# Fitting a nanobody to a VRR-NUC domain

How can a binder cover greasy side chains while satisfying the polar groups scattered among them? That is the problem at this site on a VRR-NUC domain-containing protein from Enterobacterales, where helix, strand and loop form one mixed surface. Burying hydrocarbon is generally favorable, but a polar group that loses its water needs a new partner. All structures here are generated by a model, and all binding effects are computed from them, not measured.

Target sequence: MEEQAALIEWADKTVIDGIRIGDYLIHIPNEGKRGPKAAIDAKRLGVRAGVPDLFLVLPRGGYAGLWVEMKSNTGIPSSVQIKWMNKLICEGYAVALCHGFRRGKDSIMKYIAK

Starting nanobody: QWQLVESGGGLVQAGGSLRLSCTASGFTFSKNPLGWYRQTAGNEREWVALIDSDGSTDYADSVKGRFTISRDNAKNTVYLQMNSLKPEDTAVYYCTALDLNSPDPIKRYWGQGTPVTVSS

Predicted complex (target, then binder):
């Protein structure tokens, strides 16, 4: 959470080649504190388990965009996250698994330079 | 230079069993998720099963209870035990691996595929 928030803050303050990174980096909110009825409503509105945390909507280097999964040092992707990663790669997106702010920043910088 | 090689496909009668194998060279499987997909003519590849690095598994609804994915990290091999085969299981079966240690971007590898035909 705090590492992702730091990455968003960095993106909002960073301009590369006339592009403010935060203007193109979105958070896909996954379920947090919801009761059973609220969870049903979220699913009806298209909240999907396993979607990566962040999406950069800039096409680069033949990729349609970059999806970023933020993980703690001990985290491994769940099965639903792996299925989403495979689907996104198949559809022409880049995907990165990032353990913390610095790796998230480095991944985005490398992607934009494509 | 990751290479994945499938084996074990063939012709089998409905109700029969096959065991598919996929062996990696040039890398180790142990920290990466592995899976099986299948493809029929004119269709996109369909997910069949996965096994994560911690050994946890998941299956497509159409194969649950009939197929079992397993891994032998010492042999860099993933298996798909296919029991109670149906004609609808006829497809080319592909093994796949994600290299989660590839920093930008994550790379996905496919084998060449092994055909399975289930006759009625």
């Amino acid at each position: 959470m705090e590492e992702q928030a730091a990455l968003i803050e960095w993106a909002d303050k960073t301009v590369i080649d006339g592009i403010r990174i935060g203007d193109y980096l979105i958070h896909i909110p996954n379920e947090g504190k919801r009761g059973p009825k609220a969870a049903i409503d979220a699913k009806r509105l298209g909240v999907r388990a396993g979607v990566p945390d962040l999406f950069l909507v800039l096409p680069r280097g033949g990729y349609a965009g970059l999806w970023v999964e933020m993980k703690s040092n001990t985290g491994i992707p769940s099965s639903v996250q792996i299925k989403w990663m495979n689907k996104l790669i198949c559809e022409g997106y880049a995907v990165a698994l990032c353990h913390g702010f610095r790796r998230g920043k480095d991944s985005i910088m490398k992607y934009i330079a494509k | 230079q990751w290479q994945l090689v499938e084996s074990g496909g063939g012709l089998v009668q409905a109700g029969g069993s096959l065991r598919l194998s996929c062996t990696a060279s040039g890398f180790t499987f142990s920290k990466n998720p592995l899976g099986w997909y299948r493809q029929t003519a004119g269709n996109e590849r369909e997910w069949v099963a996965l096994i994560d690095s911690d050994g946890s598994t998941d299956y497509a609804d159409s194969v649950k209870g009939r197929f079992t994915i397993s891994r032998d990290n010492a042999k860099n091999t993933v298996y798909l035990q296919m029991n109670s085969l149906k004609p609808e299981d006829t497809a080319v079966y592909y093994c796949t691996a994600l290299d989660l240690n590839s920093p930008d971007p994550i790379k996905r590898y496919w084998g060449q595929g092994t055909p399975v035909t289930v006759s009625s």

Residues are numbered sequentially along each chain, not by an antibody convention. Of the nanobody's binding loops, CDR1 and CDR2 lie near target Ile82, while CDR3 reaches from the target helix bearing Asn86 to the strand bearing Val95. Each design is compared with the baseline, the best design so far.

## 1. S53V/L98Y/R108S

What happens when S53V in CDR2 is combined with L98Y/R108S in CDR3?

Prediction: A large loss is expected, and the model finds no reliable placement for the nanobody. In the baseline, binder Leu98 rests against target Met85 and Asn86, while binder Arg108 hydrogen-bonds to the Asn86 backbone. Binder Ser53 only grazes target Ile76. Tyrosine may crowd the helix and serine may fall short of it, but these effects cannot be separated.

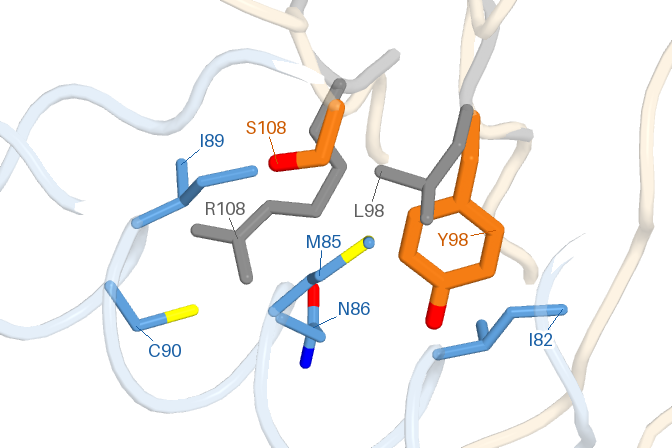
L98Y/R108S near target Met85, Asn86 and Ile89, with old side chains gray, new ones orange and target residues blue. These views use one predicted model apiece and draw its polar contacts as dashes; some don't hold up in repeat predictions, and the text doesn't count them.

## 2. I106V

Does trimming one carbon from this CDR3 side chain matter?

Prediction: I106V leaves predicted binding about the same and is not kept. Valine preserves the backbone hydrogen bond to target Val95 and still touches target Val95 and Ala96. It exchanges target Leu97 for Ile89, apparently an even trade of hydrophobic contact.

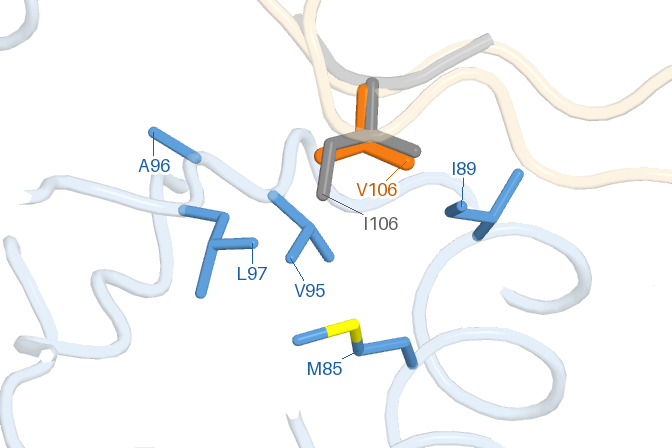
I106V among target Ile89, Val95, Ala96 and Leu97.

## 3. L50F

How does an aromatic ring fare in place of this CDR2 leucine?

Prediction: With L50F the nanobody is far less likely to bind, by the model. Binder Leu50 sits against target Ser79, Ile82 and Lys83. Phenylalanine is also hydrophobic, but its rigid ring may not fit against the helix. No dependable complex emerges to confirm this.

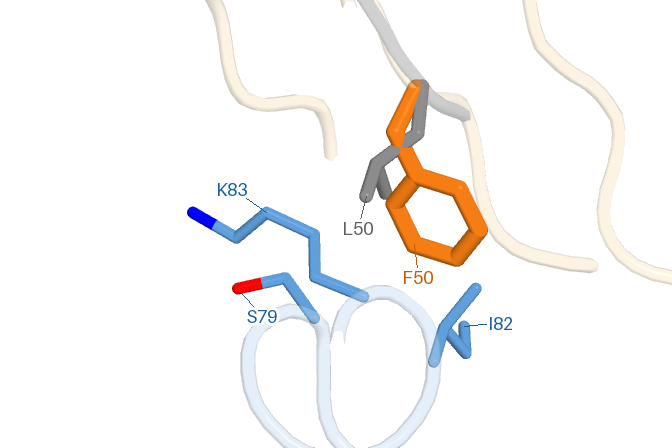
L50F laid onto the baseline pose, beside target Ser79, Ile82 and Lys83.

## 4. R108N

What follows when a long, charged CDR3 side chain becomes a short amide?

Prediction: R108N is expected to help. Binder Arg108 bonds to the backbone of target Asn86 and touches Ile89 and Cys90. Asparagine also hydrogen-bonds to Asn86 and touches Ile89, leaving Cys90 to binder Trp110.

Binder Leu98 gains target Ile82 and binder Ile106 gains target Ile89, although binder Tyr37, Leu50 and Asp52 give up some contact. The compact amide may let CDR3 settle more snugly on the helix. R108N joins the baseline.

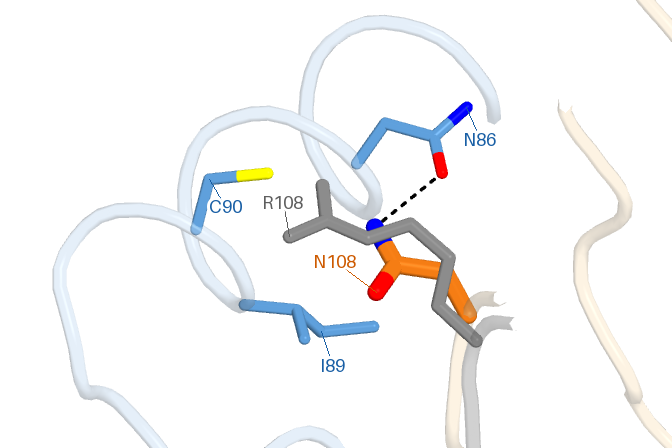
R108N beside target Asn86, Ile89 and Cys90.

## 5. P33L/D58N/D104W

What comes of mutating all three loops together?

Prediction: The predicted effect is strongly negative, with no trustworthy bound arrangement. In the baseline, binder Pro33 touches target Ile82, and binder Asp58 and Asp104 hydrogen-bond to target Ser79 and Ser107, respectively. Losing proline's rigidity, removing negative charges or adding a bulky indole could each contribute.

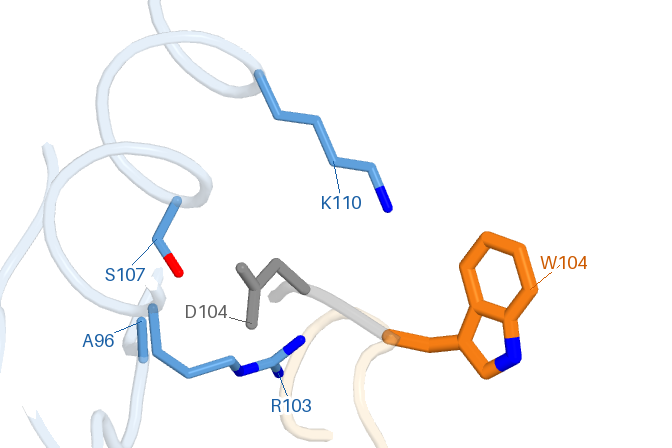
D104W laid onto the baseline pose, near target Ala96, Arg103, Ser107 and Lys110.

## 6. N101G

Does removing this CDR3 side chain change anything?

Prediction: N101G is expected to be neutral, and the baseline stands. Neither asparagine nor glycine makes lasting contact with the target here, so the amide seems to contribute little.

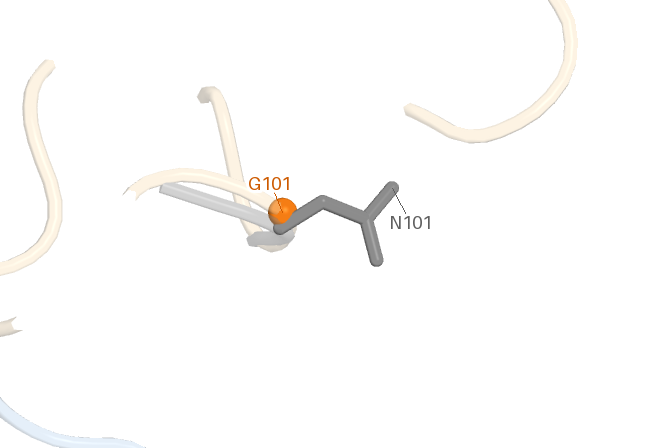
N101G, with no target residue close enough to be drawn.

## 7. D52S/T96N/N108Y

How does D52S in CDR2 combine with T96N/N108Y in CDR3?

Prediction: This set is expected to hurt. Binder Tyr108 lies against target Ile89 and Cys90 but lacks the hydrogen bond to Asn86, and binder Trp110 loses Cys90. Binder Asn96 now bonds to target Asn86, while binder Ser52 only skims Ile82. The ring may displace useful contacts, though the design does not isolate it.

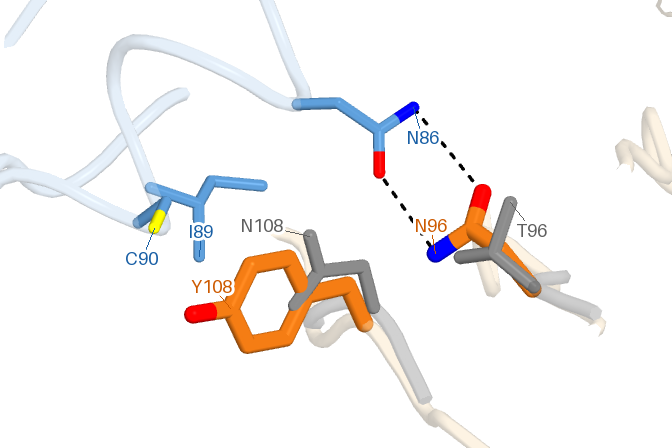
T96N/N108Y near target Asn86, Ile89 and Cys90.

## 8. I106F

What does phenylalanine do at this CDR3 position?

Prediction: I106F brings a large predicted loss, and the model cannot settle on a complex. Binder Ile106 nestles among target Ile89, Val95, Ala96 and Leu97, with its backbone bonded to that of Val95. Since valine is tolerated, size or shape is the likely problem: a ring could pry the backbones apart.

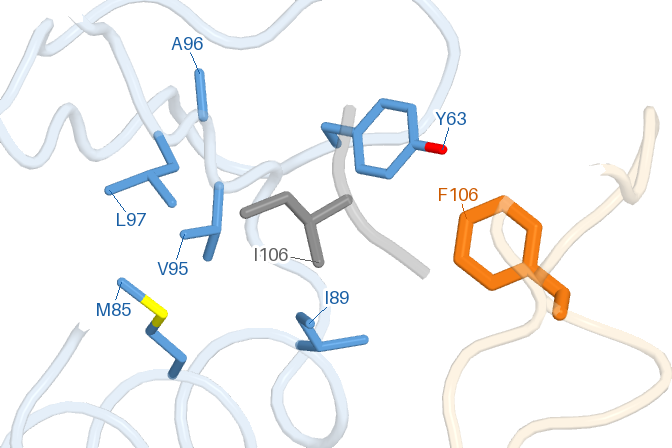
I106F laid onto the baseline pose, among target Ile89, Val95, Ala96 and Leu97.

## 9. L50S

What if CDR2 position 50 becomes small and polar?

Prediction: L50S makes binding less likely, by the model. Serine loses leucine's contacts with target Ser79 and Ile82, and binder Asp54 parts from target Ile76. Taken with L50F, this suggests a space suited to a medium aliphatic side chain.

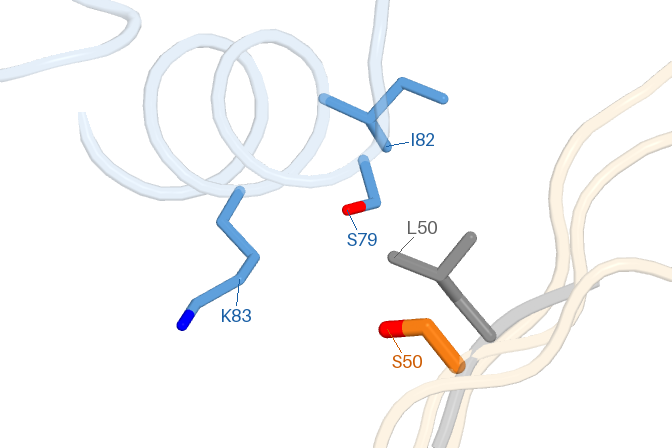
L50S beside target Ser79, Ile82 and Lys83.

## 10. D58Q

How does a longer, neutral side chain compare with this CDR2 aspartate?

Prediction: The predicted effect of D58Q is negative. Glutamine still touches target Ser79 but no longer hydrogen-bonds to it. Although an amide can accept such a bond, the extra carbon probably spoils the geometry, and the lost charge may also matter.

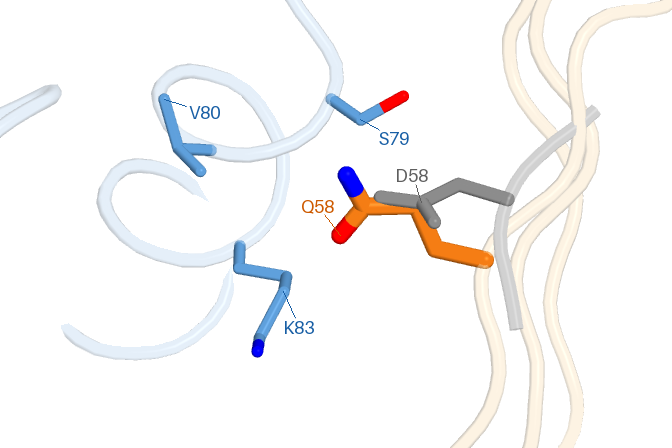
D58Q near target Ser79, Val80 and Lys83.

## 11. T96L

What does a larger hydrophobic residue do at the base of CDR3?

Prediction: T96L makes little predicted difference and is not carried forward. Leucine leans on target Asn86, which threonine hardly reaches, and binder Tyr37 gains a hydrogen bond to the same residue. Binder Leu98 loses target Met85, however, so the changes may cancel.

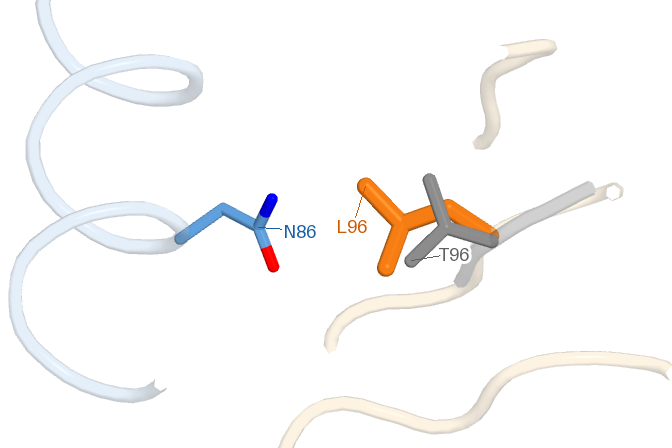
T96L beside target Asn86.

## 12. D58S/L100W/P105M

What results from a smaller residue in CDR2 and two larger ones in CDR3?

Prediction: The combination is expected to hurt badly. Binder Trp100 adds target Ile76 and Ile82 to its neighbors, and binder Met105 trades target Tyr63 for Leu66 and Lys114. Meanwhile, binder Ser58 loses the hydrogen bond to target Ser79, and binder Asp104 loses its bond to target Ser107. Wider contact apparently fails to offset the disruption, though no single mutation can be blamed.

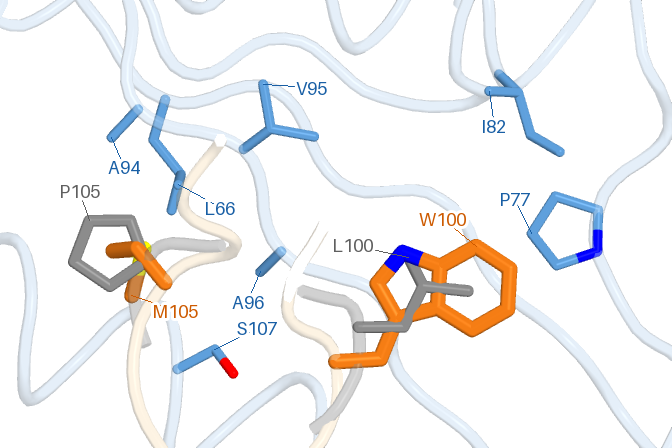
L100W/P105M near target Leu66, Pro77, Ile82 and Ala94.

## 13. P105L

What happens when this CDR3 proline alone becomes leucine?

Prediction: P105L gives a predicted gain and enters the baseline. Leucine touches target Tyr63 and Ala94, just as proline does. The differences lie next door: binder Asp104 exchanges its hydrogen bond to target Ser107 for a salt bridge with target Lys114, and binder Ile106 gains target Met85. Proline's ring restricts the backbone, so leucine may let the loop adjust while keeping its hydrophobic footing.

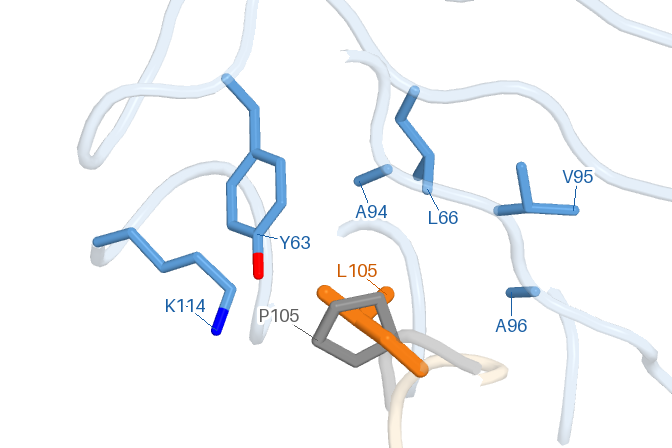
P105L near target Tyr63, Ala94 and Lys114.

## 14. D52N/I106V/K107R

How do three conservative mutations across CDR2 and CDR3 add up?

Prediction: The predicted effect is positive, and all three pass into the baseline. Binder Asp52 only brushes the target, whereas Asn52 hydrogen-bonds to the backbone of target Pro77. An amide can donate a hydrogen to a carbonyl, which a charged carboxylate cannot.

Binder Val106 keeps its backbone bond to target Val95 but gives up Met85 and Leu97. Binder Arg107, like the lysine before it, scarcely meets target Ile89. D52N is a plausible source of the gain, but it is not tested alone.

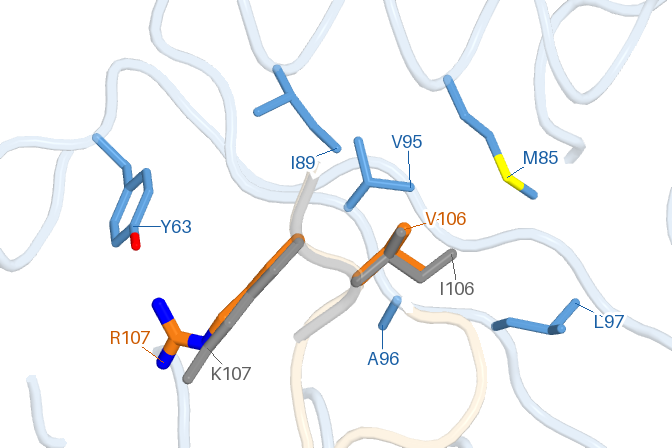
I106V/K107R near target Met85, Ile89, Val95 and Leu97.

## 15. N52D/V106I/N108R

What if these three positions return to their starting residues?

Prediction: Binding becomes far less likely, by the model. Binder Asp52 loses the bond to target Pro77. Binder Arg108 again reaches target Cys90, while binder Trp110 loses that contact and binder Leu98 leaves target Ile82. Neither the broader contacts of binder Ile106 nor a salt bridge from binder Asp58 to target Lys83 appears to compensate.

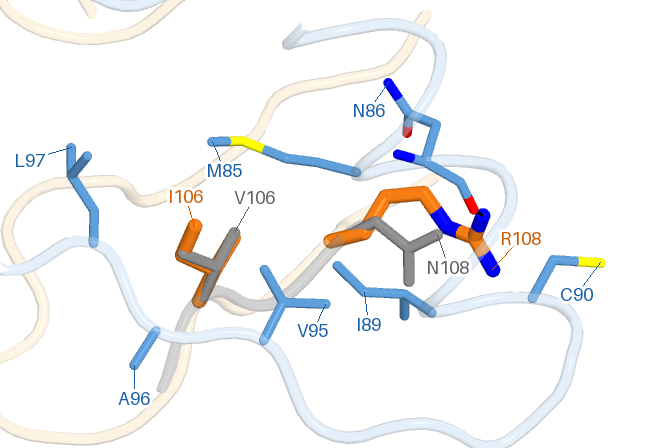
V106I/N108R near target Asn86, Ile89, Cys90 and Val95.

## 16. L105G

How does glycine, the most flexible residue, fare at CDR3 position 105?

Prediction: L105G is a predicted loss. Contact with target Tyr63 and Ala94 disappears, as does the salt bridge from binder Asp104 to target Lys114. Binder Pro103 gains a backbone hydrogen bond to target Lys110, and binder Val106 reaches target Met85. Freedom from proline thus seems insufficient without a side chain to cover the patch.

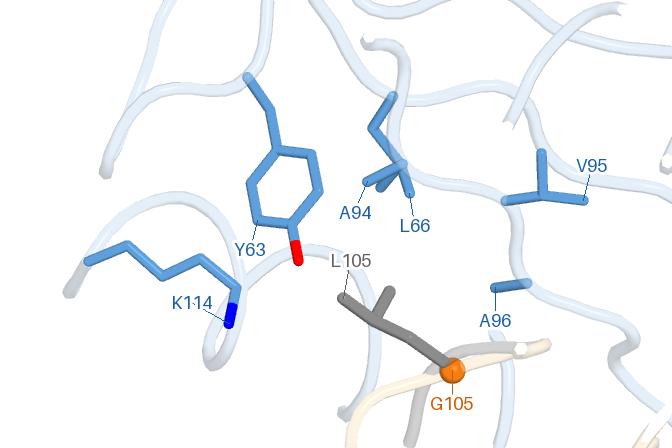
L105G near target Tyr63, Ala94, Val95 and Lys114.

## 17. K31E/V106I/N108R

What does a charge reversal in CDR1 do alongside V106I/N108R?

Prediction: These mutations are expected to hurt. Binder position 31 has no stable target contact with either charge. With Arg108 back, binder Trp110 again loses target Cys90, and binder Leu98 moves from target Ile82 and Met85 to Asn86. Arginine is the likeliest cause, given designs 2 and 4. The loss is smaller than in design 15, which is consistent with a benefit from keeping binder Asn52.

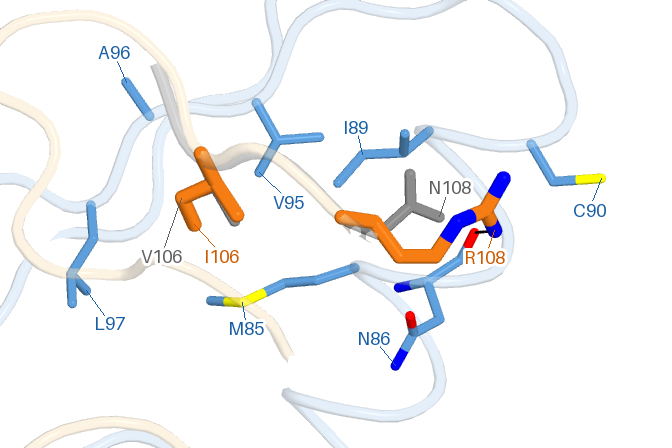
V106I/N108R beside target Met85, Asn86, Cys90 and Leu97.

## 18. D54Y/L105R/R107W

What follows from D54Y in CDR2 together with L105R/R107W in CDR3?

Prediction: The model predicts a severe loss and yields no convincing complex. In the baseline, binder Asp54 touches target Ile76, and binder Leu105 covers target Tyr63 and Ala94. A charge on that largely nonpolar patch could be costly, but either new aromatic side chain might also interfere.

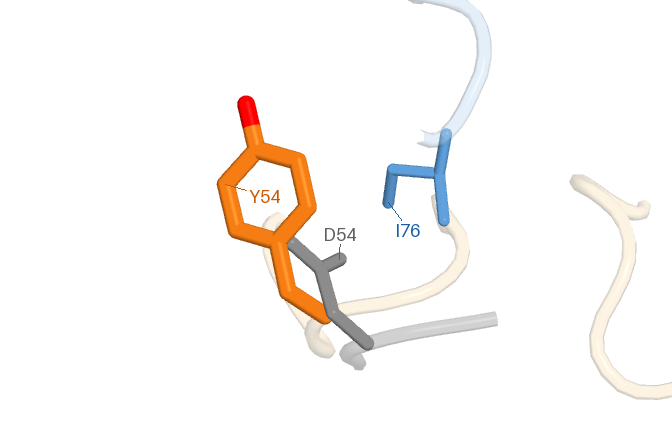
D54Y laid onto the baseline pose, beside target Ile76.

## 19. N52V/V106I/N108R

How does a hydrophobic residue at CDR2 position 52 work with V106I/N108R?

Prediction: The predicted effect is strongly negative. Binder Val52 touches target Ser79 and Ile82, but its side chain cannot hydrogen-bond to Pro77. The nanobody shifts: its Leu50 leaves target Ser79 and Ile82 for Lys83, and its framework residues Tyr37 and Trp47 meet target Cys90. As in design 15, losing binder Asn52 appears to deepen the cost of the other two mutations.

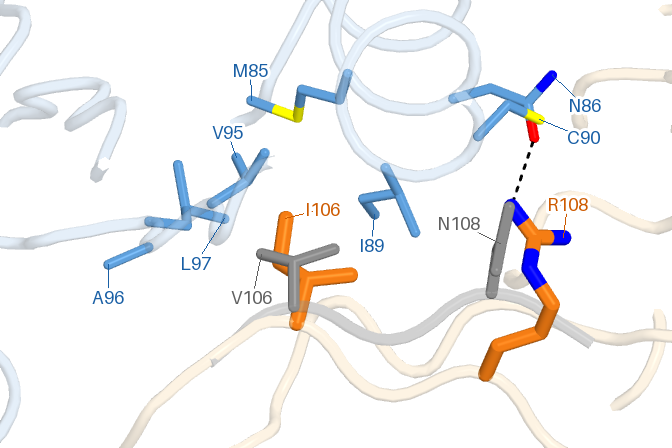
V106I/N108R near target Met85, Asn86, Ile89 and Val95.

## The resulting nanobody

Design 14 is the best overall. It carries D52N/P105L/I106V/K107R/R108N, has a confidently modelled interface, and is predicted to be far more likely to bind than the starting nanobody.

Final sequence: QWQLVESGGGLVQAGGSLRLSCTASGFTFSKNPLGWYRQTAGNEREWVALINSDGSTDYADSVKGRFTISRDNAKNTVYLQMNSLKPEDTAVYYCTALDLNSPDLVRNYWGQGTPVTVSS

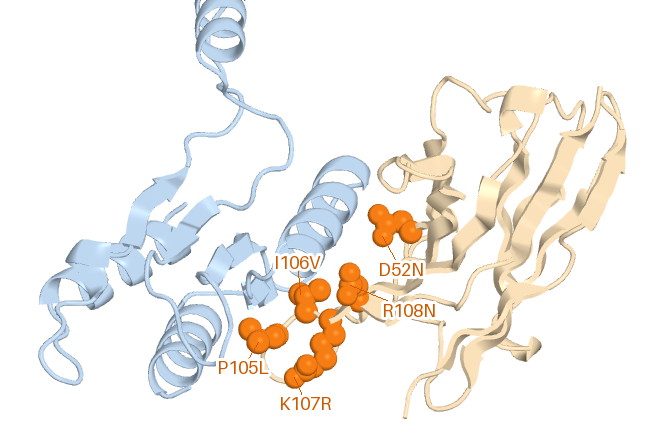
The whole final complex, with the target pale blue, the binder pale orange and side chains that differ from the start as orange spheres.

## What this target wants from a binder

The predictions favor moderately sized aliphatic side chains over the hydrophobic patches. Binder Leu50 and Leu98 cover the target helix around Ile82, binder Leu100 meets target Pro77 and Leu97, and binder Leu105 covers target Tyr63 and Ala94. Either valine or isoleucine at binder position 106 supports the backbone bond to target Val95. Binder Pro33, Trp47 and Trp110 add contact along the helix.

For polar partners, they favor short, well-placed groups: binder Asn52 for the backbone of target Pro77, binder Asp58 for target Ser79, and binder Asn108 for target Asn86. Binder Asp104 supplies a negative charge for target Lys114.

In the binder, the predictions argue against phenylalanine at 50 or 106, serine at 50, glycine at 105, glutamine at 58 and arginine at 108. Extra bulk and extra contacts are no guarantee of a predicted gain here. The model prefers side chains that fill the available space while leaving the hydrogen-bond partners aligned.